Biochemist: The site on odorant-binding protein 18a, from the ananassae subgroup, mixes greasy helical surfaces with charged side chains. How can a nanobody cover the first while finding partners for the second?

The target sequence is: MAVPRHSLVCLSFLLSFTICFAAEDCLKVYNLTSKKVESVPPSTPVSEVPHNIKCYSRCIIDEYFGDDDKIDLKRLENRARDDEKVILADCKQKYDDDSSDRCDYAYKIIQCLYLGRVN

The starting nanobody is: QVKLEESGGGLVQAGGSLRLSCAASGSTSNIYAMGWFRQAPGKEREFVADIYSYGDRTYYADSVKGRFTIYRDNYKNTVYLQMNSLKPEDTAVYYCNAGAFLRVGGYWGQGTQVTVSS

Computed backbone of the complex, before any changes:
Amino acid sequence: MAVPRHSLVCLSFLLSFTICFAAEDCLKVYNLTSKKVESVPPSTPVSEVPHNIKCYSRCIIDEYFGDDDKIDLKRLENRARDDEKVILADCKQKYDDDSSDRCDYAYKIIQCLYLGRVN
Amino acid sequence: QVKLEESGGGLVQAGGSLRLSCAASGSTSNIYAMGWFRQAPGKEREFVADIYSYGDRTYYADSVKGRFTIYRDNYKNTVYLQMNSLKPEDTAVYYCNAGAFLRVGGYWGQGTQVTVSS
Repeated sequence: MAVPRHSLVCLSFLLSFTICFAAEDCLKVYNLTSKKVESVPPSTPVSEVPHNIKCYSRCIIDEYFGDDDKIDLKRLENRARDDEKVILADCKQKYDDDSSDRCDYAYKIIQCLYLGRVN
Repeated sequence: QVKLEESGGGLVQAGGSLRLSCAASGSTSNIYAMGWFRQAPGKEREFVADIYSYGDRTYYADSVKGRFTIYRDNYKNTVYLQMNSLKPEDTAVYYCNAGAFLRVGGYWGQGTQVTVSS
């Protein structure tokens, strides 16, 4: 009796349905397993990455996207290291005007951040 | 997929030392860096120190250089922060962070309190 009905709806129905759940739900949405995702080397050219894996990546970082469907640096303010913020700003400058789809964009940003950090 | 457990915080007098530990468990093969951030009351979280898996590169905030040392035990996926010559200004919650390829912002621990009394 303490649980309102919209809590149950949040689990299943009012929020574009399947995205209400944790990162495991992103795997189910894109018909993937953790092992399949982890099998792709980080430096793999983005055009060679399976599209559903790129869309999985977009799904799991959804909270960092702003209203323009691009990474919003303010959403990372208290969650990223200072060097990540600098690298990510450079990555956004490189890819924000790219005509790639949402999934390609997300993967390009993720890869760009990774390569900037490890080099 | 990755859990971080911090330990080693506590109360210490200025000039004293503490060693923080952060153990990573779960899907740790994708971690390329581990490090420490801290947040004092009413302040933004700030970078403290970082160590990279490849090349064992280390980075320090200017405020801690020469006093703090970050190092790792690769067999246990554990990173340590040796904090010497502690100052009251070092008082904060210290958070472990692990950088991983597909996780923008990485993984965060729950934090451990360090209090340096004057």

Structural biologist: Initially, the binder's CDR3 loop supplies the hydrophobic Phe101, Leu102 and Val104, while its Asp50 pairs with target Arg81. Numbering is sequential along each chain. All structures and outcomes here are computed predictions, not measurements. Each variant is built on, and compared with, the best so far, the working design.

Biochemist: What happens with Asn30 to Tyr and Tyr32 to Ile, in CDR1?

Structural biologist: The variant comes out behind in the prediction. Asn30 only grazes target Glu38, but Tyr32 lies against target Tyr114, Arg117 and Val118 and hydrogen-bonds to Arg117. Isoleucine lacks both ring and hydroxyl, a plausible cost, though the variant has no reliable pose to inspect.

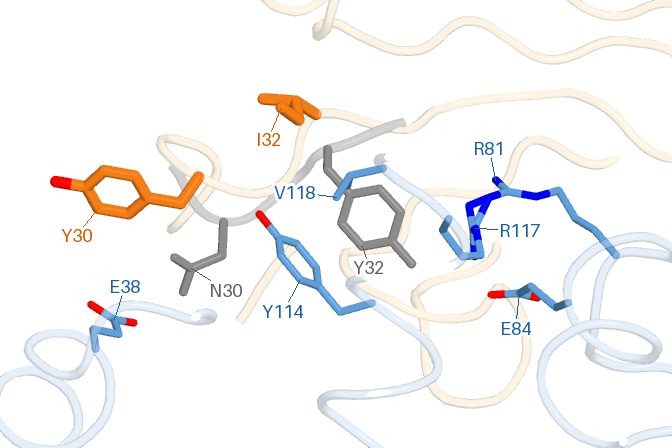
Tyr32 to Ile and Asn30 to Tyr on the earlier pose, with old side chains gray, new ones orange, and target residues, including Glu38, Tyr114 and Arg117, blue. Here and below, any dashes link polar atoms that lie close in one sampled model; the text counts only contacts that most of the models share.

Biochemist: And Ala100 to Arg with Arg103 to Ser, in CDR3?

Structural biologist: That also comes out behind. Neither original residue touches the target consistently, and the variant's placement is uncertain, so contacts don't explain it.

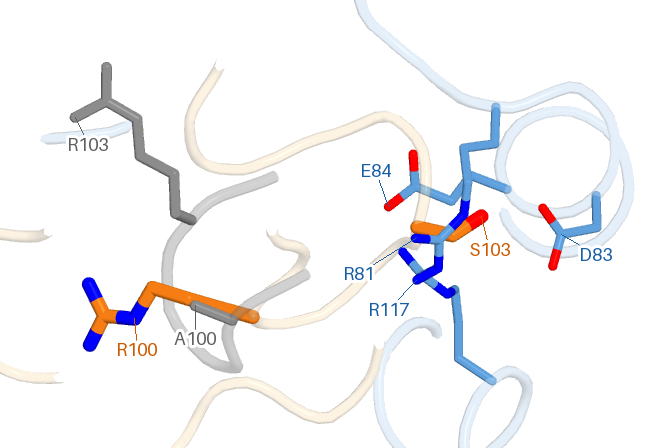
Ala100 to Arg and Arg103 to Ser on the earlier pose, with target Arg81, Asp83 and Arg117.

Biochemist: What about Arg103 to Phe alone?

Structural biologist: The prediction puts it behind. A charge gives way to an aromatic ring, but with no steady contact before and no dependable pose after, the cause is unclear.

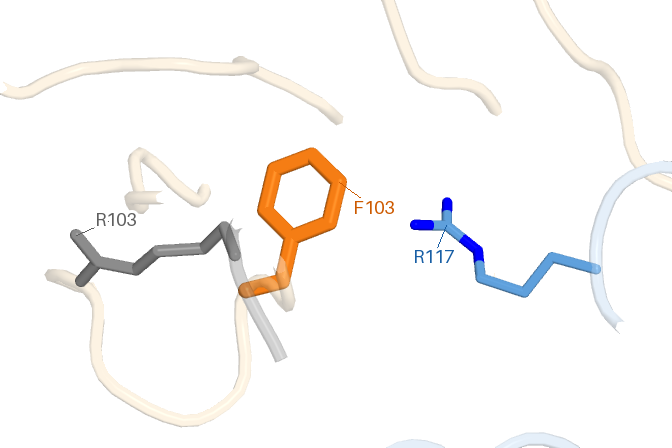
Arg103 to Phe, with target Arg117.

Biochemist: Ala33 to Ser, Leu102 to Ile and Val104 to Trp?

Structural biologist: Together they come out behind. Ala33 skims target Arg117, Leu102 meets target Val37 and Ile110, and Val104 meets target Ile61. Altered branching or tryptophan's bulk may fit poorly there, but the new contacts can't be assigned.

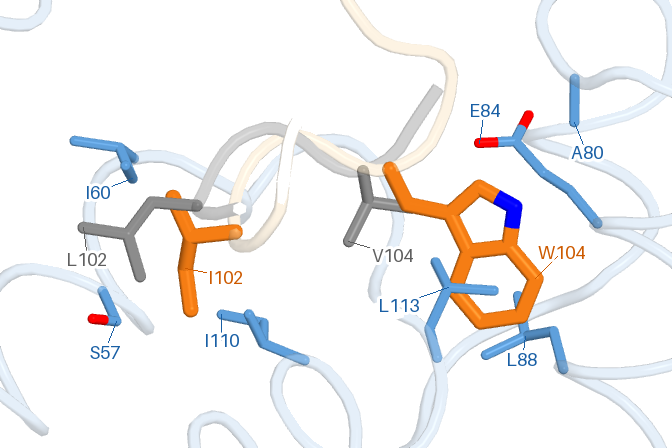
Val104 to Trp and Leu102 to Ile on the earlier pose, with target Ile60, Ile110 and Leu113.

Biochemist: How about Gly99 to Pro, Arg103 to Phe and Val104 to Pro?

Structural biologist: This variant comes out ahead and becomes the working design. The binder repositions: Phe103 now rests against target Glu38, and position 104 moves from target Ile61 to Ile60. Leu102 gains contact with target Val40 and a backbone hydrogen bond to target Tyr56, while position 99 still has no steady partner. Since Phe103 alone falls behind, the prolines probably matter, perhaps by restricting the loop to a shape that presents its hydrophobic side chains.

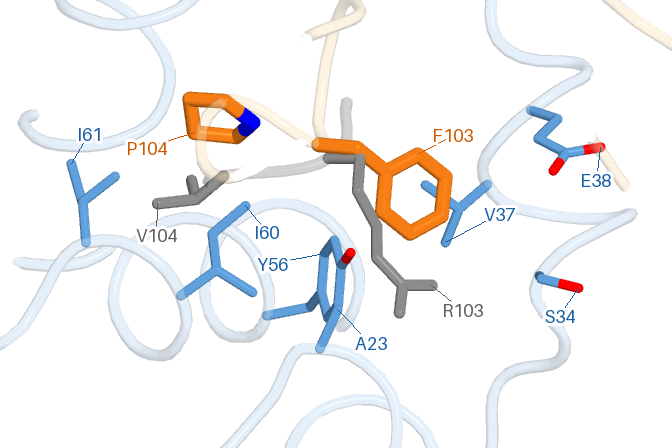
Val104 to Pro and Arg103 to Phe, with the old binder overlaid on the new pose, beside target Glu38, Ile60 and Ile61.

Biochemist: From there, Phe101 to Met, Leu102 to Trp and Phe103 to His?

Structural biologist: They come out far behind, without a trustworthy pose. Phe101 nestles among target Pro42, Tyr107, Ile110, Gln111 and Tyr114, Leu102 against target Val37, Val40 and Tyr107, and Phe103 against target Glu38. Reshaping all three probably disrupts that fit.

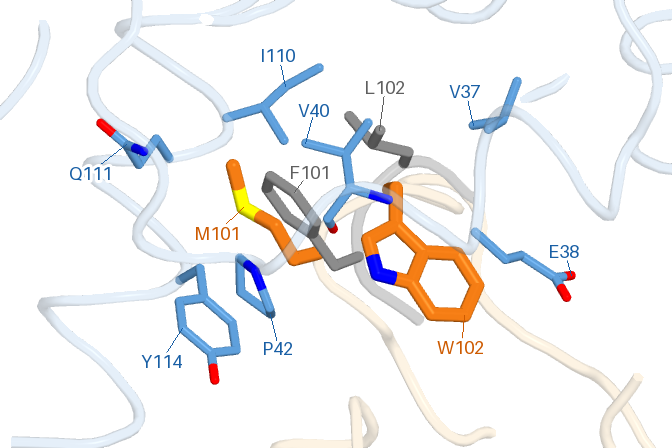
Phe101 to Met and Leu102 to Trp, with target Val37, Pro42 and Tyr114.

Biochemist: What do Tyr32 to Arg and Phe101 to Leu do?

Structural biologist: The pair lands far behind in the prediction. Its pose is unresolved, but arginine might be repelled by target Arg117, Tyr32's hydrogen-bond partner, and leucine might underfill the space around Phe101.

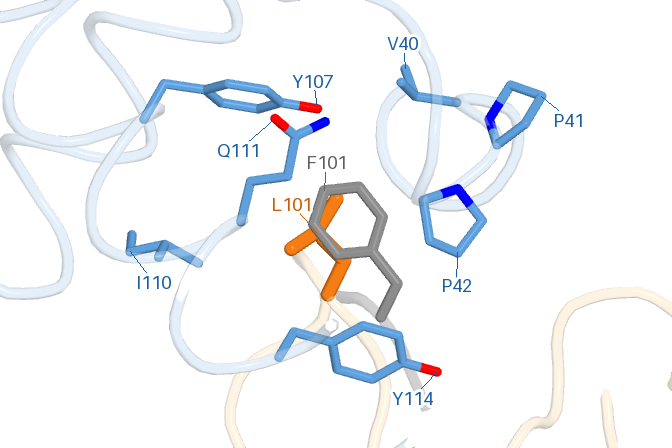
Phe101 to Leu, with target Pro42, Tyr107 and Tyr114.

Biochemist: And Tyr32 to Phe with Phe101 to Leu?

Structural biologist: Again far behind, with no reliable placement. Keeping a ring at 32 doesn't rescue it, which casts suspicion on Leu101, although the hydroxyl that can bond to target Arg117 is also gone.

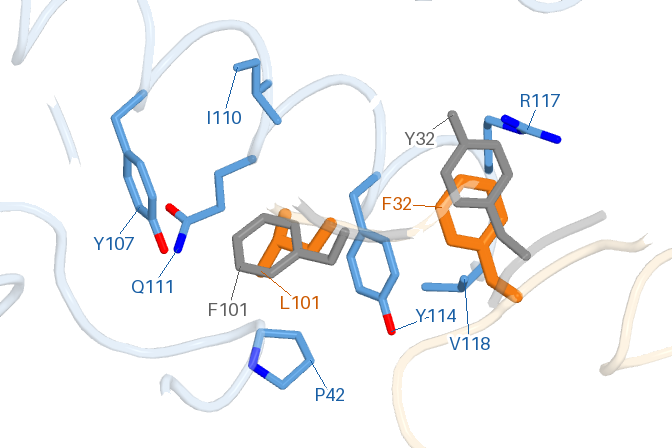
Phe101 to Leu and Tyr32 to Phe, with target Ile110, Tyr114 and Arg117.

Biochemist: Tyr32 to Leu, Phe101 to Leu and Leu102 to Phe?

Structural biologist: This comes out far behind too, its geometry uncertain. A ring at 102 apparently can't make up for those at 32 and 101, which both lean on target Tyr114. Leu101 always accompanies a replacement at 32, so the blame can't be divided.

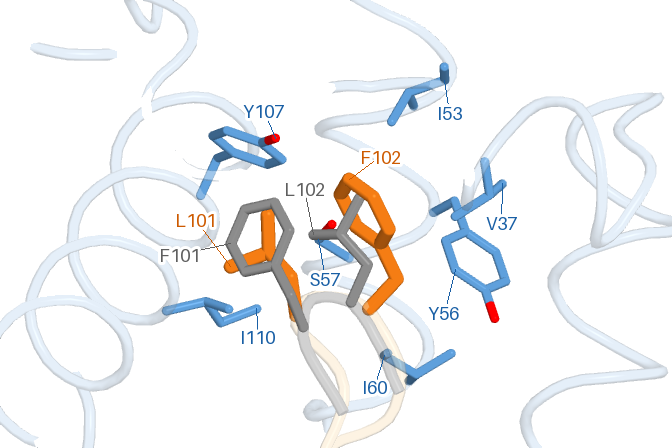
Leu102 to Phe and Phe101 to Leu, with target Val37, Tyr56 and Tyr107.

Biochemist: In CDR2, what about Tyr52 to Ile?

Structural biologist: It comes out ahead and is kept. Tyrosine merely brushes target Arg81, Asp83, Glu84 and Arg117, whereas isoleucine settles against Arg117. As the pose adjusts, binder Asp50 gains a salt bridge to target Arg117, Phe47 meets target Arg81, and Glu44 hydrogen-bonds to target Asn78. Binder Tyr32 loses its hydrogen bond, and Asn30 and Tyr54 leave target Pro42 and Val118, respectively. The smaller side chain may let the binder seat better against the arginines.

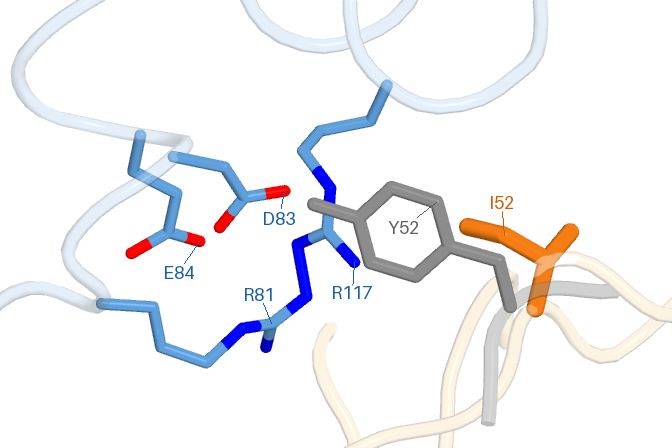
Tyr52 to Ile, with target Arg81, Asp83, Glu84 and Arg117.

Biochemist: Asn30 to Ser with Tyr54 to Asn?

Structural biologist: The prediction places that ahead, and both carry forward. Position 30 loses a hydrogen bond to the backbone of target Glu38, Ile52 slips off target Arg117, and position 54 has no stable partner either way. Those contacts don't account for the gain.

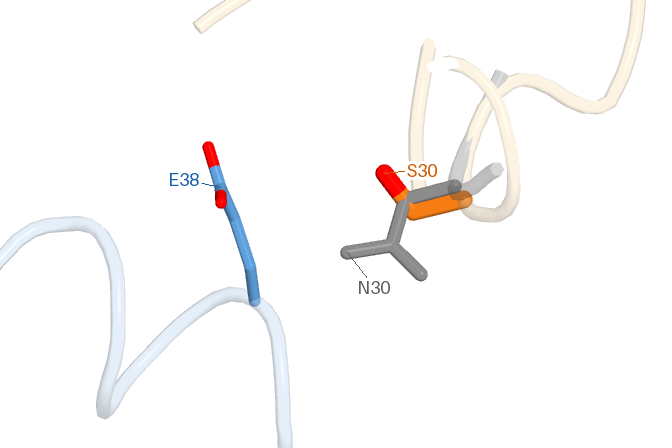
Asn30 to Ser, with target Glu38.

Biochemist: What of Arg57 to Val and the binder's own Tyr107 to Arg?

Structural biologist: They come out far behind. Arg57 hydrogen-bonds to the backbone of target Arg117, Val118 and Asn119, while valine only grazes target Arg81. Position 107 trades a hydrogen bond with target Glu38 for a salt bridge, but the binder shifts, losing packing against target Ala23, Asn78 and Ile110. The new charge pair seemingly can't repay those losses.

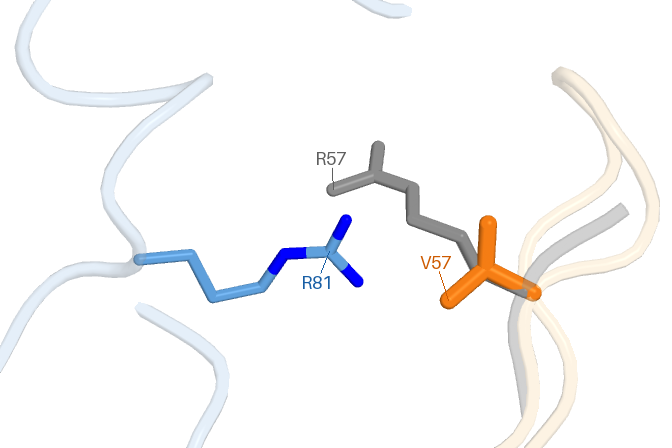
Arg57 to Val, with the old binder overlaid on the new pose, beside target Arg81.

Biochemist: And Thr28 to Ile with Gly55 to Asp?

Structural biologist: These come out ahead and join the working design. Position 28 makes no lasting contact before or after, and Asp55 just reaches target Val118, which glycine doesn't. Neighbouring Asn54 gains a hydrogen bond to that valine's backbone, so the benefit may be indirect.

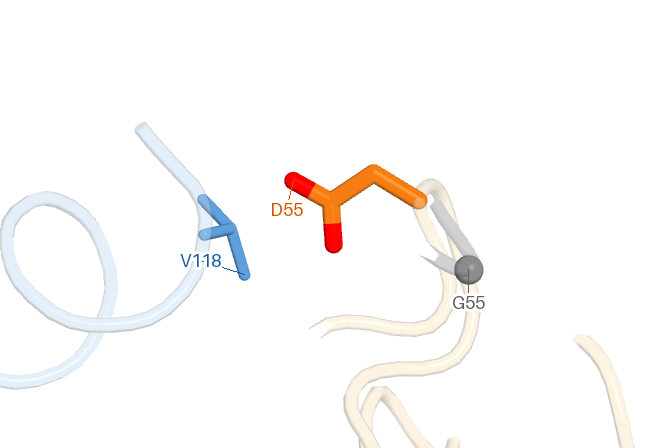
Gly55 to Asp, with target Val118.

Biochemist: How do Tyr59 to Asp and Phe103 to Ile fare?

Structural biologist: They fall behind in the prediction. Tyr59 lies across target Arg81 and Asp83; aspartate pairs with the former but brings like charge near the latter. Phe103, by now against target Ile19 and Ala23, gives way to an isoleucine against target Glu38 in an altered pose. Either repulsion or lost hydrophobic contact could be responsible.

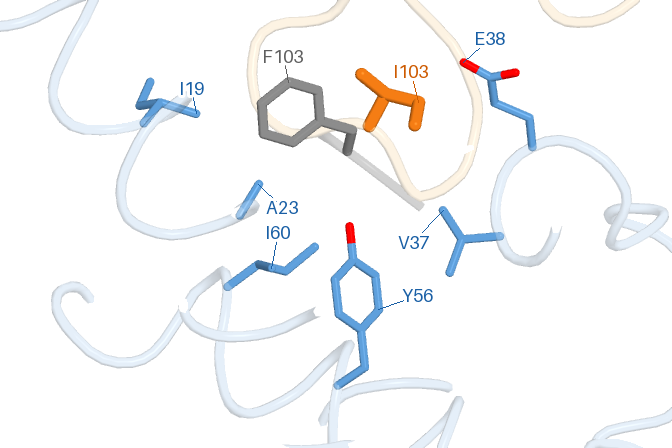
Phe103 to Ile, with target Ile19, Ala23 and Glu38.

Biochemist: Leu102 to Phe with Phe103 to Val?

Structural biologist: That variant comes out far behind. Phe102 keeps target Val37 and Tyr107 but loses Val40 and the backbone bond to target Tyr56. Val103 has no steady contact, perhaps being too short to reach. Binder Gln1 and Tyr107 also lose hydrogen bonds to target Glu38.

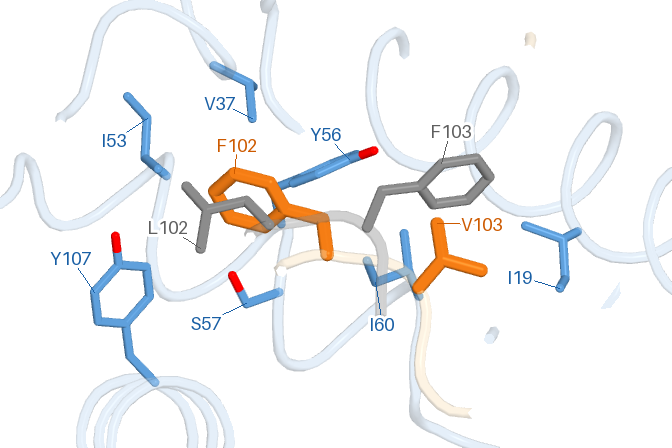
Leu102 to Phe and Phe103 to Val, with target Ile19, Val37 and Tyr56.

Biochemist: And Asp50 to Glu with Leu102 to Val?

Structural biologist: The prediction leaves them far behind. Glu50 retains the salt bridges to target Arg81 and Arg117 but approaches the target's negative Glu84. Val102 keeps only target Val37, losing Val40, Tyr107 and the bond to Tyr56, and binder Gln1 releases target Glu38. Both replacements preserve chemical class, which suggests that length and shape matter here.

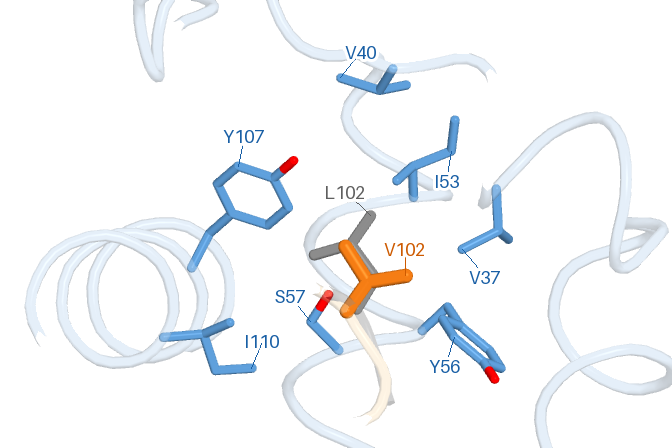
Leu102 to Val, with target Val37, Val40, Tyr56 and Tyr107.

Biochemist: Which design is best overall?

Structural biologist: The one carrying Thr28 to Ile, Asn30 to Ser, Tyr52 to Ile, Tyr54 to Asn, Gly55 to Asp, Gly99 to Pro, Arg103 to Phe and Val104 to Pro. It comes out far ahead of the start, with a confidently predicted interface.

Its sequence is: QVKLEESGGGLVQAGGSLRLSCAASGSISSIYAMGWFRQAPGKEREFVADIISNDDRTYYADSVKGRFTIYRDNYKNTVYLQMNSLKPEDTAVYYCNAPAFLFPGGYWGQGTQVTVSS

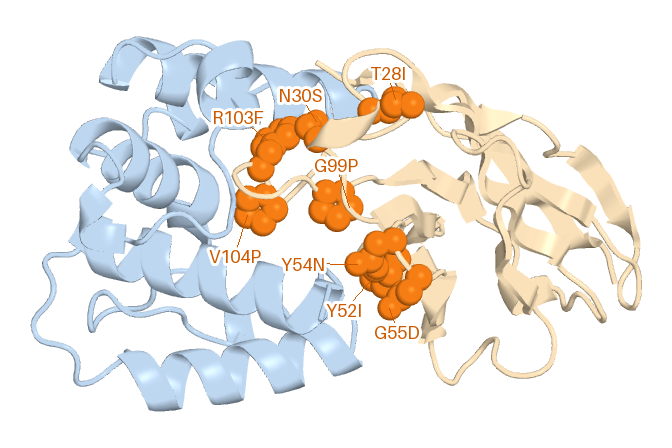
The final complex, with the target pale blue, the binder pale orange, and side chains that differ from the start as orange spheres.

Biochemist: So what does this target want from a binder?

Structural biologist: The predictions favor a hydrophobic CDR3: Phe101 among target Pro42, Ile110 and Tyr114, Leu102 against target Val37 and Val40 with its backbone bonded to target Tyr56, and Phe103 on target Ile19 and Ala23, in company with prolines at 99 and 104.

Around that core, they favor Asp50 between target Arg81 and Arg117, isoleucine over tyrosine at 52, tyrosines at 32 and 59 for packing, and hydrogen-bond donors, Asn54 and Arg57, facing the target's terminal backbone.

They disfavor removing the rings at binder positions 101 and 103, reshaping Leu102, giving up Arg57, and placing acids near target Asp83 or Glu84. Those cautions come from combined replacements, so each is an inference about what the predictions prefer.